# Minibinder design against the lipoprotein TssJ

The surface covered by the binder lay mostly across loops and strands of TssJ, a type VI secretion system lipoprotein from Enterobacteriaceae, and reached onto neighbouring helices. It mixed hydrophobic patches with charged side chains.

Target sequence: MNRRRIIHYTQLLFMMLVLSSCSTDNQHVTGEKNIKLTINAGKKSNPDTHGRAAPVELFIYALTADDNFTSSDYFTIVKGNNPELKSDITQRRQIILKPGTSRTMDLTTEKEVRYLAVVAAFRNINDAQWNALYALPKQKQKPWYRRILPSSDEPLNVVVSVDQLSVSIIEEVN

Starting binder, 70 residues: DKEKDENEKEEEEKIEDKLKFLIRQKFIFKYYKNNEDVDDDDFEKLFKLFDEYFDKKPMPVLLKIYLRLV

Predicted structure:
Amino acid sequence: MNRRRIIHYTQLLFMMLVLSSCSTDNQHVTGEKNIKLTINAGKKSNPDTHGRAAPVELFIYALTADDNFTSSDYFTIVKGNNPELKSDITQRRQIILKPGTSRTMDLTTEKEVRYLAVVAAFRNINDAQWNALYALPKQKQKPWYRRILPSSDEPLNVVVSVDQLSVSIIEEVN
Amino acid sequence: DKEKDENEKEEEEKIEDKLKFLIRQKFIFKYYKNNEDVDDDDFEKLFKLFDEYFDKKPMPVLLKIYLRLV
């Protein structure tokens, strides 16, 4: 009697663990990309008029299209009230980095996302290269036998670099 | 007339946006200058509170704050 109950509880516990594992994340959504974003602020980033470095605020966008972003000024983008641009934005992240520091973050982008964009709030915004845009690589169609397995693809490594008055975003090559 | 009124509203919003930007940048720099050892997460929490405080302030209040920071 006790053995049958222990076996049932063990099976139920195992079933619950398996169910929990099966529902672990959004990786089962076709076409999503996992991105490891590394953000580096240079020691001389965001200088004042005396050349003193200062913390820089950064905005990271996941976009379905690039034309509304590239045609907008800094305030229009950051304010986020333009309906055409707003419809292109699927995710928005906001951070502040001190000079000489780095941070990493993980992004999972929907299949419709084609670009990552970064905006840096430089004190001297008018003279700065305050935005950058990176086109996500095209997804190759997987053979059917790879589609039936859980995805274990390594994340796309993307690097944002902030220097004195410029921001860049590139894919890191191994 | 109607077009003129909308252009004036758009210009006022741009001035307000620039003022908020200037206030935010001066506050970030002033805080950092005196608090270089503050953790990045605490720094970001402070500026979320800043945004919540200033988000609904009218233009005369924002201008008064800016002049005090200069």

All structures and effects on binding came from computational prediction and should be read as plausible estimates, since nothing was measured. Each candidate carried mutations in the binder and was compared with the baseline, the best design up to that point.

## Helix 1 and its neighbours

With p.Phe21Leu/p.Asp37Arg/p.Phe47Trp, predicted binding went down. Phe21 of helix 1 had rested against target Tyr74, Phe75, Ala121 and Ile125, Phe47 of helix 2 against target Ile96, and loop residue Asp37 had grazed target Lys98. Leucine may have filled the first patch poorly, but the candidate could not be placed reliably.

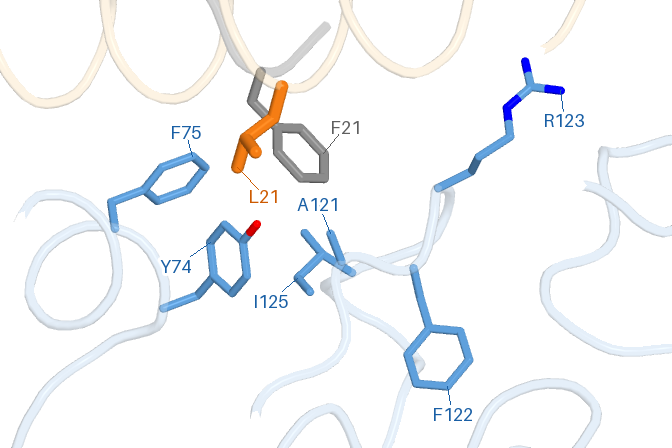
Overlay of p.Phe21Leu on the baseline pose near target Tyr74 and Phe75, with the old side chain gray, the new orange and target residues blue. These views use one predicted model apiece and draw its polar contacts as dashes; the text counts only contacts that most of the models share.

Carrying p.Asp17Lys/p.Arg24Tyr/p.Ile28Tyr, the binder was expected to attach much less firmly. In helix 1, Asp17 and Arg24 had formed salt bridges with target Lys79 and Glu57, while Ile28 touched target Pro55. No dependable pose emerged, but neither replacement could sustain those bridges.

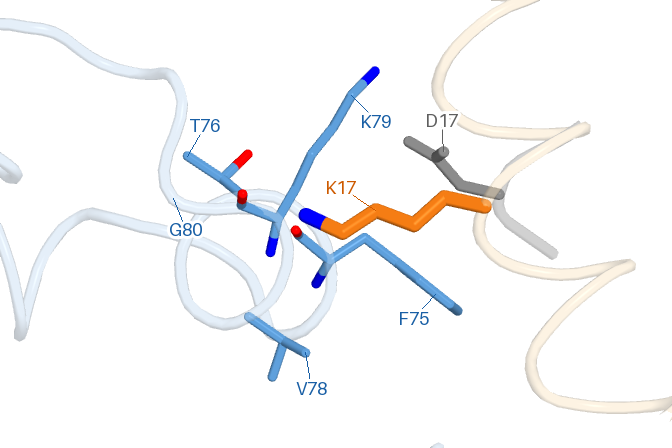
Overlay of p.Asp17Lys on the baseline pose near target Lys79.

The candidate p.Gln25Asp/p.Phe29Pro/p.Glu44Asp was predicted to bind far more weakly. Gln25 had skirted target Ala121 and Arg123, Phe29 had lain against target Asp48 and Ala54, and Glu44 had paired with target Arg103. The pose was uncertain; proline, lacking a backbone NH, may have disrupted helix 1.

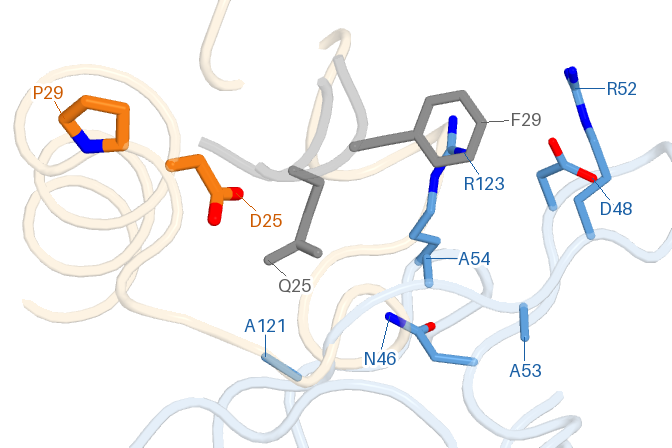
Overlay of p.Phe29Pro and p.Gln25Asp on the baseline pose near target Asp48 and Arg123.

For p.Asp17Ala/p.Arg24Glu/p.Phe47Tyr, the prediction was looser binding. Alanine could not pair with target Lys79, glutamate put a negative charge where arginine had met target Glu57, and tyrosine added a hydroxyl near target Ile96. Without a trustworthy pose, these remained possible causes only.

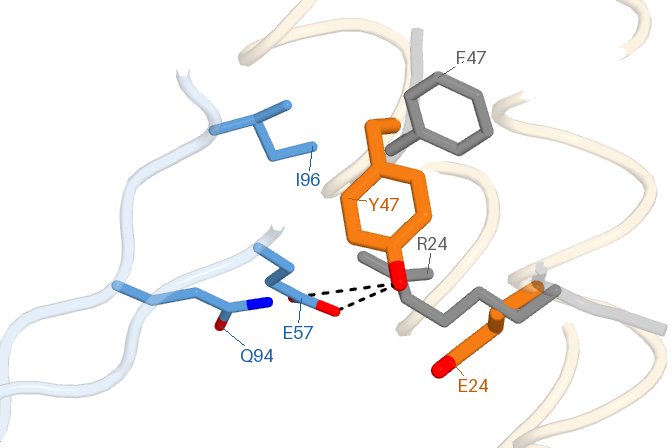
Mutations p.Phe47Tyr and p.Arg24Glu with target Glu57 and Ile96.

Between the baseline and p.Phe21His/p.Lys26Glu/p.Phe29Glu, the better predicted binder was the variant, which became the baseline. His21 kept the contacts of phenylalanine and added a hydrogen bond to the backbone of target Phe122. Lys26 had faced the like charge of target Arg123, whereas Glu26 and Glu29 both formed salt bridges with it, although Glu29 also approached target Asp48. Any of these mutations could have contributed.

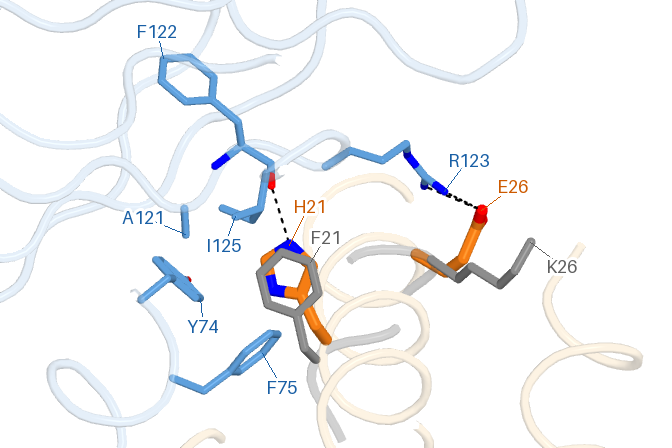
Mutations p.Phe21His and p.Lys26Glu with target Phe75, Phe122 and Arg123.

## The aromatic patch and the Pro55–Ile96 surface of TssJ

With p.His21Asn/p.Ile28Ser/p.Tyr32His, predicted binding fell sharply. Ile28 and Tyr32, both in helix 1, had covered target Pro55 and Ile96. No reliable pose resulted, but all the replacements were smaller and presumably buried less hydrophobic surface.

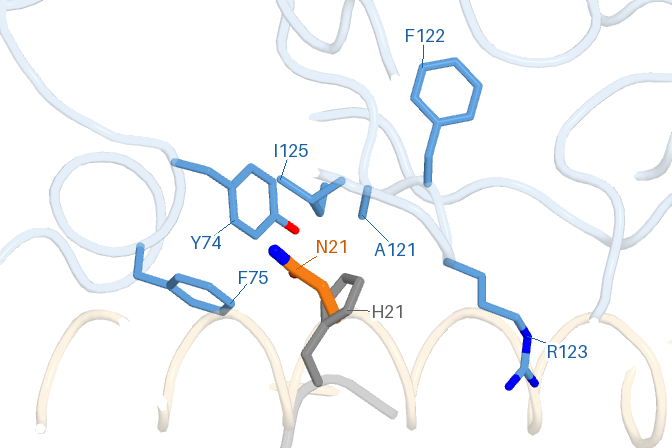
Overlay of p.His21Asn on the baseline pose near target Tyr74 and Phe122.

Carrying p.Lys18Leu/p.His21Val/p.Tyr32Met, the binder was expected to hold much less firmly, and its placement was unresolved. Lys18 had leaned on target Phe75. The rings at binder positions 21 and 32 were both gone, suggesting that hydrophobicity alone did not replace their shape or polar groups.

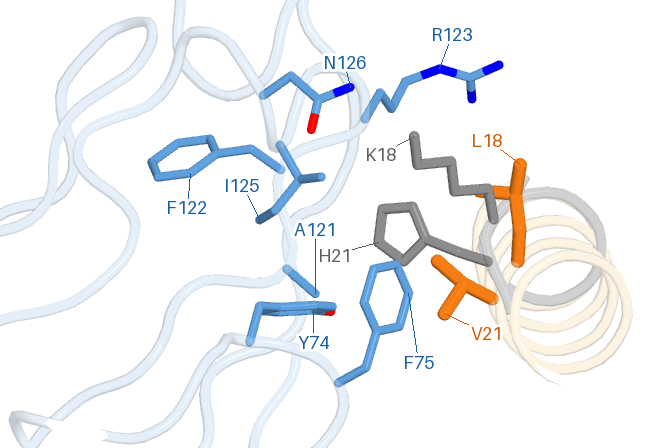
Mutations p.His21Val and p.Lys18Leu with target Tyr74 and Phe75.

The candidate p.Glu26Asp/p.Ile28Glu/p.Asn35Gln was predicted to bind far more weakly. Asp26 still paired with target Arg123, and loop residue Gln35 bonded to target Lys98 through a backbone group. However, Glu28 left target Pro55 and lay near target Glu57. The pose shifted, plausibly through that repulsion, and binder Glu13 lost its bridge to target Lys79.

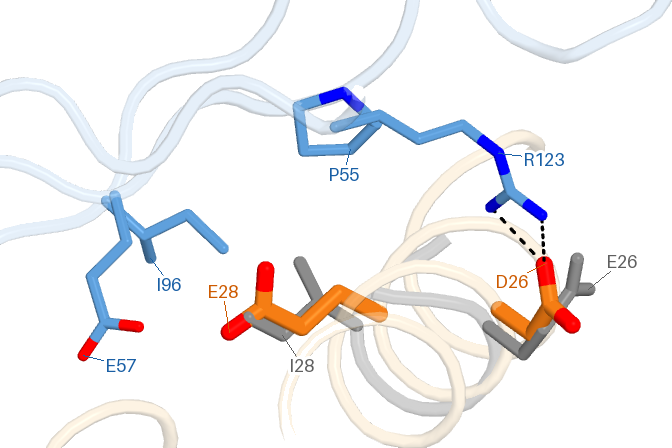
Mutations p.Ile28Glu and p.Glu26Asp with target Glu57, Ile96 and Arg123.

## The flanks of the interface

For p.Asp17Glu/p.Phe47Gln/p.Tyr66Phe, the prediction was looser binding. Glu17 preserved the contacts of aspartate, position 47 still only brushed target Gln94, and position 66 in helix 3 lost a faint contact with target Arg123. Binder Glu13 again parted from target Lys79, but these small changes offered no clear explanation.

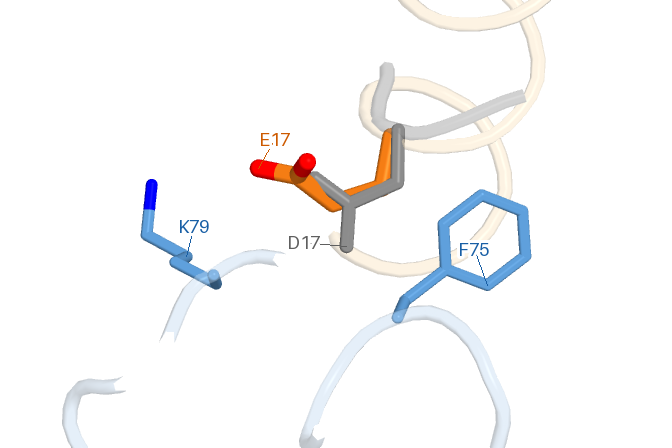
Mutation p.Asp17Glu with target Phe75 and Lys79.

Between the baseline and p.Asp40Glu, neither was clearly the better predicted binder, so the baseline stayed. Either acid in helix 2 formed a salt bridge with target Arg103, suggesting that this pairing tolerated an extra methylene.

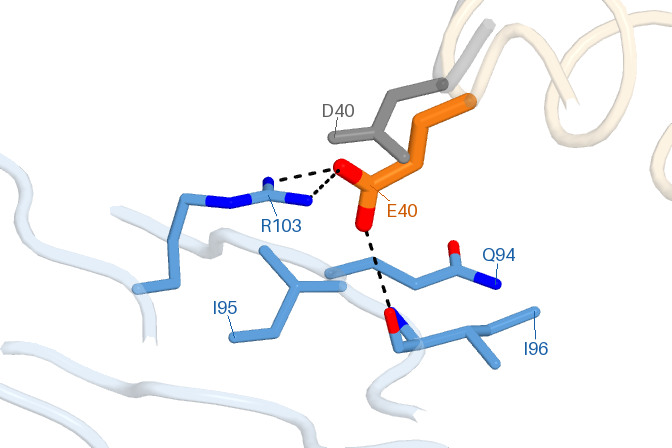
Mutation p.Asp40Glu with target Arg103.

## The face of helix 1

With p.His21Gly alone, predicted binding dropped steeply. Glycine gave up the contacts with the target patch around Tyr74 and Phe75, along with the hydrogen bond to target Phe122. This isolated the importance of the side chain, although glycine may also have loosened the helix.

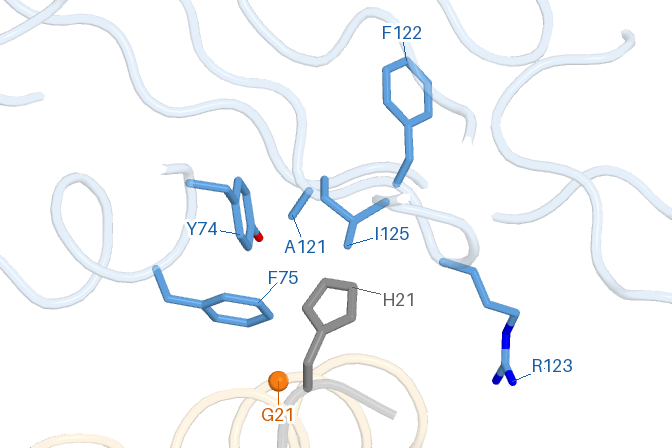
Mutation p.His21Gly with target Tyr74, Phe75 and Phe122.

Carrying p.Glu26Met/p.Glu29Tyr/p.Tyr32Lys, the binder was expected to attach far less firmly. The acids that had paired with target Arg123 were removed, and lysine replaced a ring that had lain against target Lys98. Poorer charge matching was a plausible cause, though no credible pose was available to check.

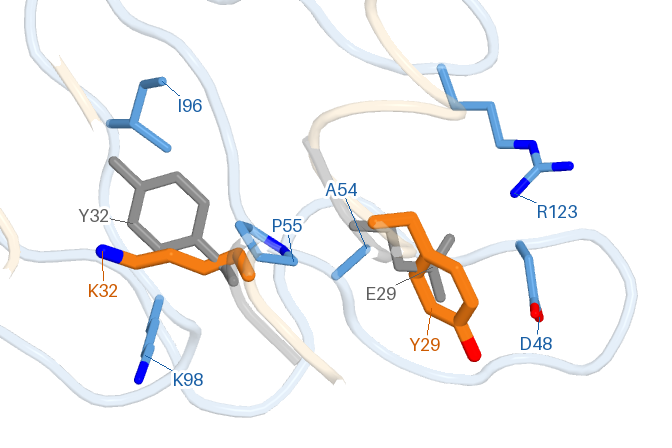
Overlapping views aside, mutations p.Tyr32Lys and p.Glu29Tyr are shown with target Lys98 and Arg123.

## Helix 2 and the polar contacts along helix 1

The candidate p.Glu44Asn was predicted to bind far more strongly and became the baseline. By this stage Glu44 had no lasting target contact, whereas the shorter, neutral asparagine hydrogen-bonded to target Gln94. Binder Gln25 gained hydrogen bonds to target Asn46 and the Ala121 backbone, and binder Tyr32 a backbone bond to target Lys98. The whole binder seemingly settled better, despite losing the bridge from its Asp40 to target Arg103.

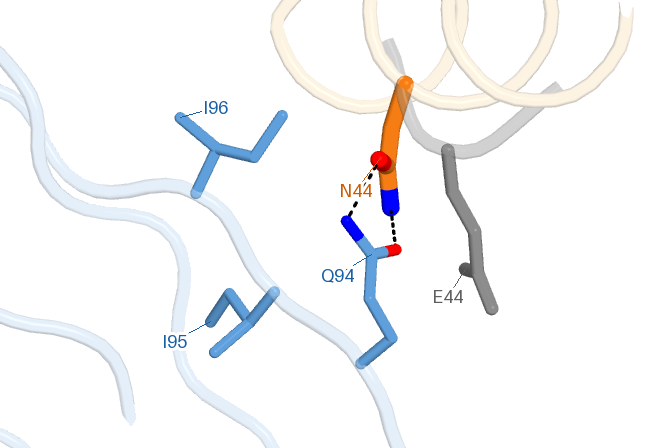
Mutation p.Glu44Asn with target Gln94 and Ile96, the old binder overlaid on the new pose.

For p.Lys18Pro/p.Glu29Arg/p.Lys33Gln, the prediction was looser binding. Arg29 traded a salt bridge with target Arg123 for one with target Asp48, and approached the like charge of target Arg52. In the loop, Gln33 lost the contacts of lysine with target Asp48, Ala53 and Pro55. Pro18 still touched target Phe75 but may have strained helix 1.

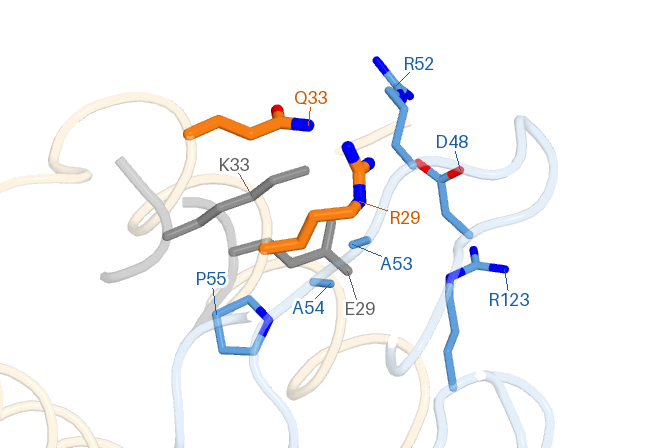
Mutations p.Glu29Arg and p.Lys33Gln with target Asp48, Arg52 and Arg123.

Between the baseline and p.Asp5Ser/p.Asp17Asn/p.Ile28Leu, the better predicted binder was the variant, which was carried forward. Position 5 stayed off the interface, Asn17 kept target Phe75 but lost Lys79, and Leu28 kept target Ile96 but lost Pro55. Binder Asn44 newly touched target Ile96. With salt bridges to target Glu57 and Asp48 also disappearing, the contacts did not readily explain the gain.

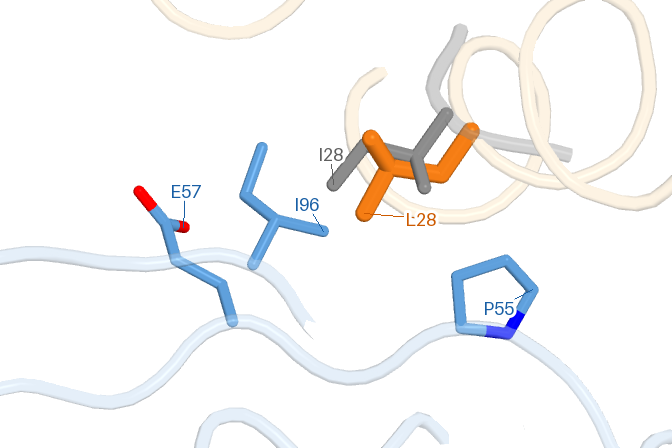
Mutation p.Ile28Leu with target Pro55 and Ile96.

With p.Gln25Asn/p.Asp39Thr/p.Asp42Pro, predicted binding went down markedly. Asn25 retained the contacts of glutamine, and positions 39 and 42 made no stable target contact before or after. Yet binder Tyr32 lost its backbone bond to target Lys98, and binder Lys33 its hold on target Ala53 and Pro55. The shorter amide, or proline in helix 2, may have displaced this region.

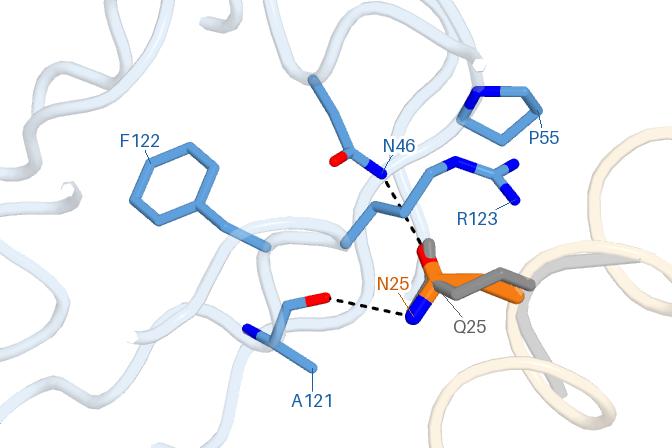
Mutation p.Gln25Asn with target Asn46, Ala121 and Arg123.

Carrying p.Asn44Ala alone, the binder was expected to attach much less firmly. Alanine lost the contacts with target Gln94 and Ile96, and binder Tyr32 and Lys33 lost hydrogen bonds too. Restored salt bridges to target Glu57 and Arg103 did not compensate. The earlier benefit of asparagine therefore probably required its amide, beyond simply removing a charge.

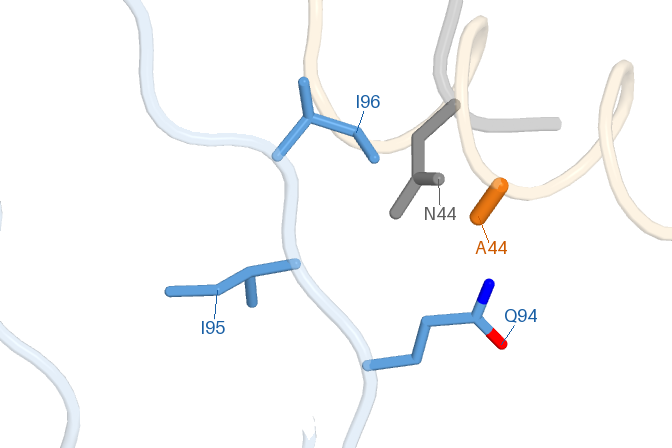
Mutation p.Asn44Ala with target Gln94 and Ile96.

The candidate p.Gln25Glu/p.Tyr32Arg/p.Asp41Arg was predicted to bind far more weakly and had no convincing pose. Glutamate could not donate the hydrogen bond from Gln25 to the backbone of target Ala121. The arginines replaced residues that had contacted target Lys98 and Arg103, inviting repulsion.

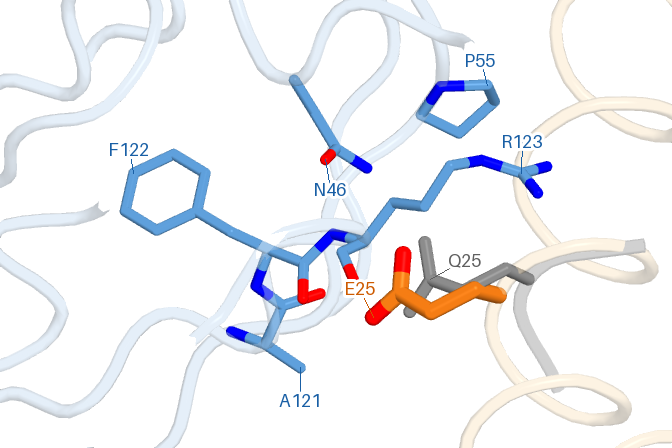
Overlay of p.Gln25Glu on the baseline pose near target Asn46 and Ala121.

## The assembled interface

The best design carried p.Asp5Ser/p.Asp17Asn/p.Phe21His/p.Lys26Glu/p.Ile28Leu/p.Phe29Glu/p.Glu44Asn. Its interface was modelled with confidence, and its predicted binding far exceeded that of the starting binder.

Final sequence: DKEKSENEKEEEEKIENKLKHLIRQEFLEKYYKNNEDVDDDDFNKLFKLFDEYFDKKPMPVLLKIYLRLV

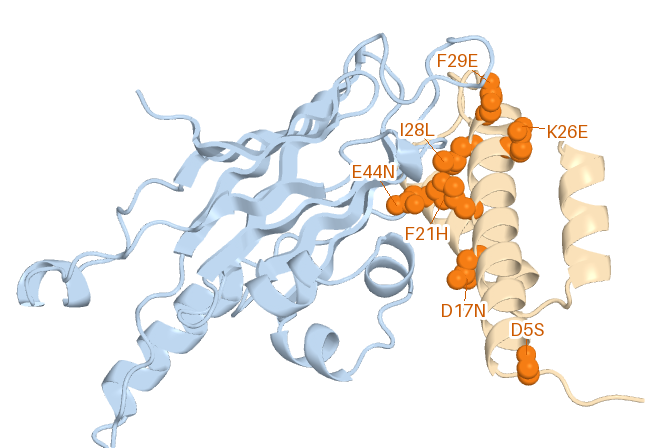
The final complex, with the target pale blue, the binder pale orange and side chains differing from the start as orange spheres.

The predictions most directly favored two binder residues, each tested alone. His21 supplied a ring for target Tyr74, Phe75, Ala121 and Ile125, with a hydrogen bond to the Phe122 backbone. Asn44 supplied a short, neutral amide for target Gln94 and Ile96.

Less directly, they favored acids at binder positions 26 and 29 facing target Arg123, glutamine at 25 for target Asn46 and Ala121, an aliphatic residue at 28 against target Ile96, and tyrosine at 32 across target Pro55, Ile96 and Lys98. Binder Lys33 and Asp41 also contributed contacts, while the salt bridges from positions 17, 24 and 40 appeared dispensable.

The predictions disfavored stripping the side chain at 21 or 44. Combined mutations also cautioned against prolines in the helices, an acid at 28 beside target Glu57, and positive charges facing target Lys98, Arg103 or Arg123.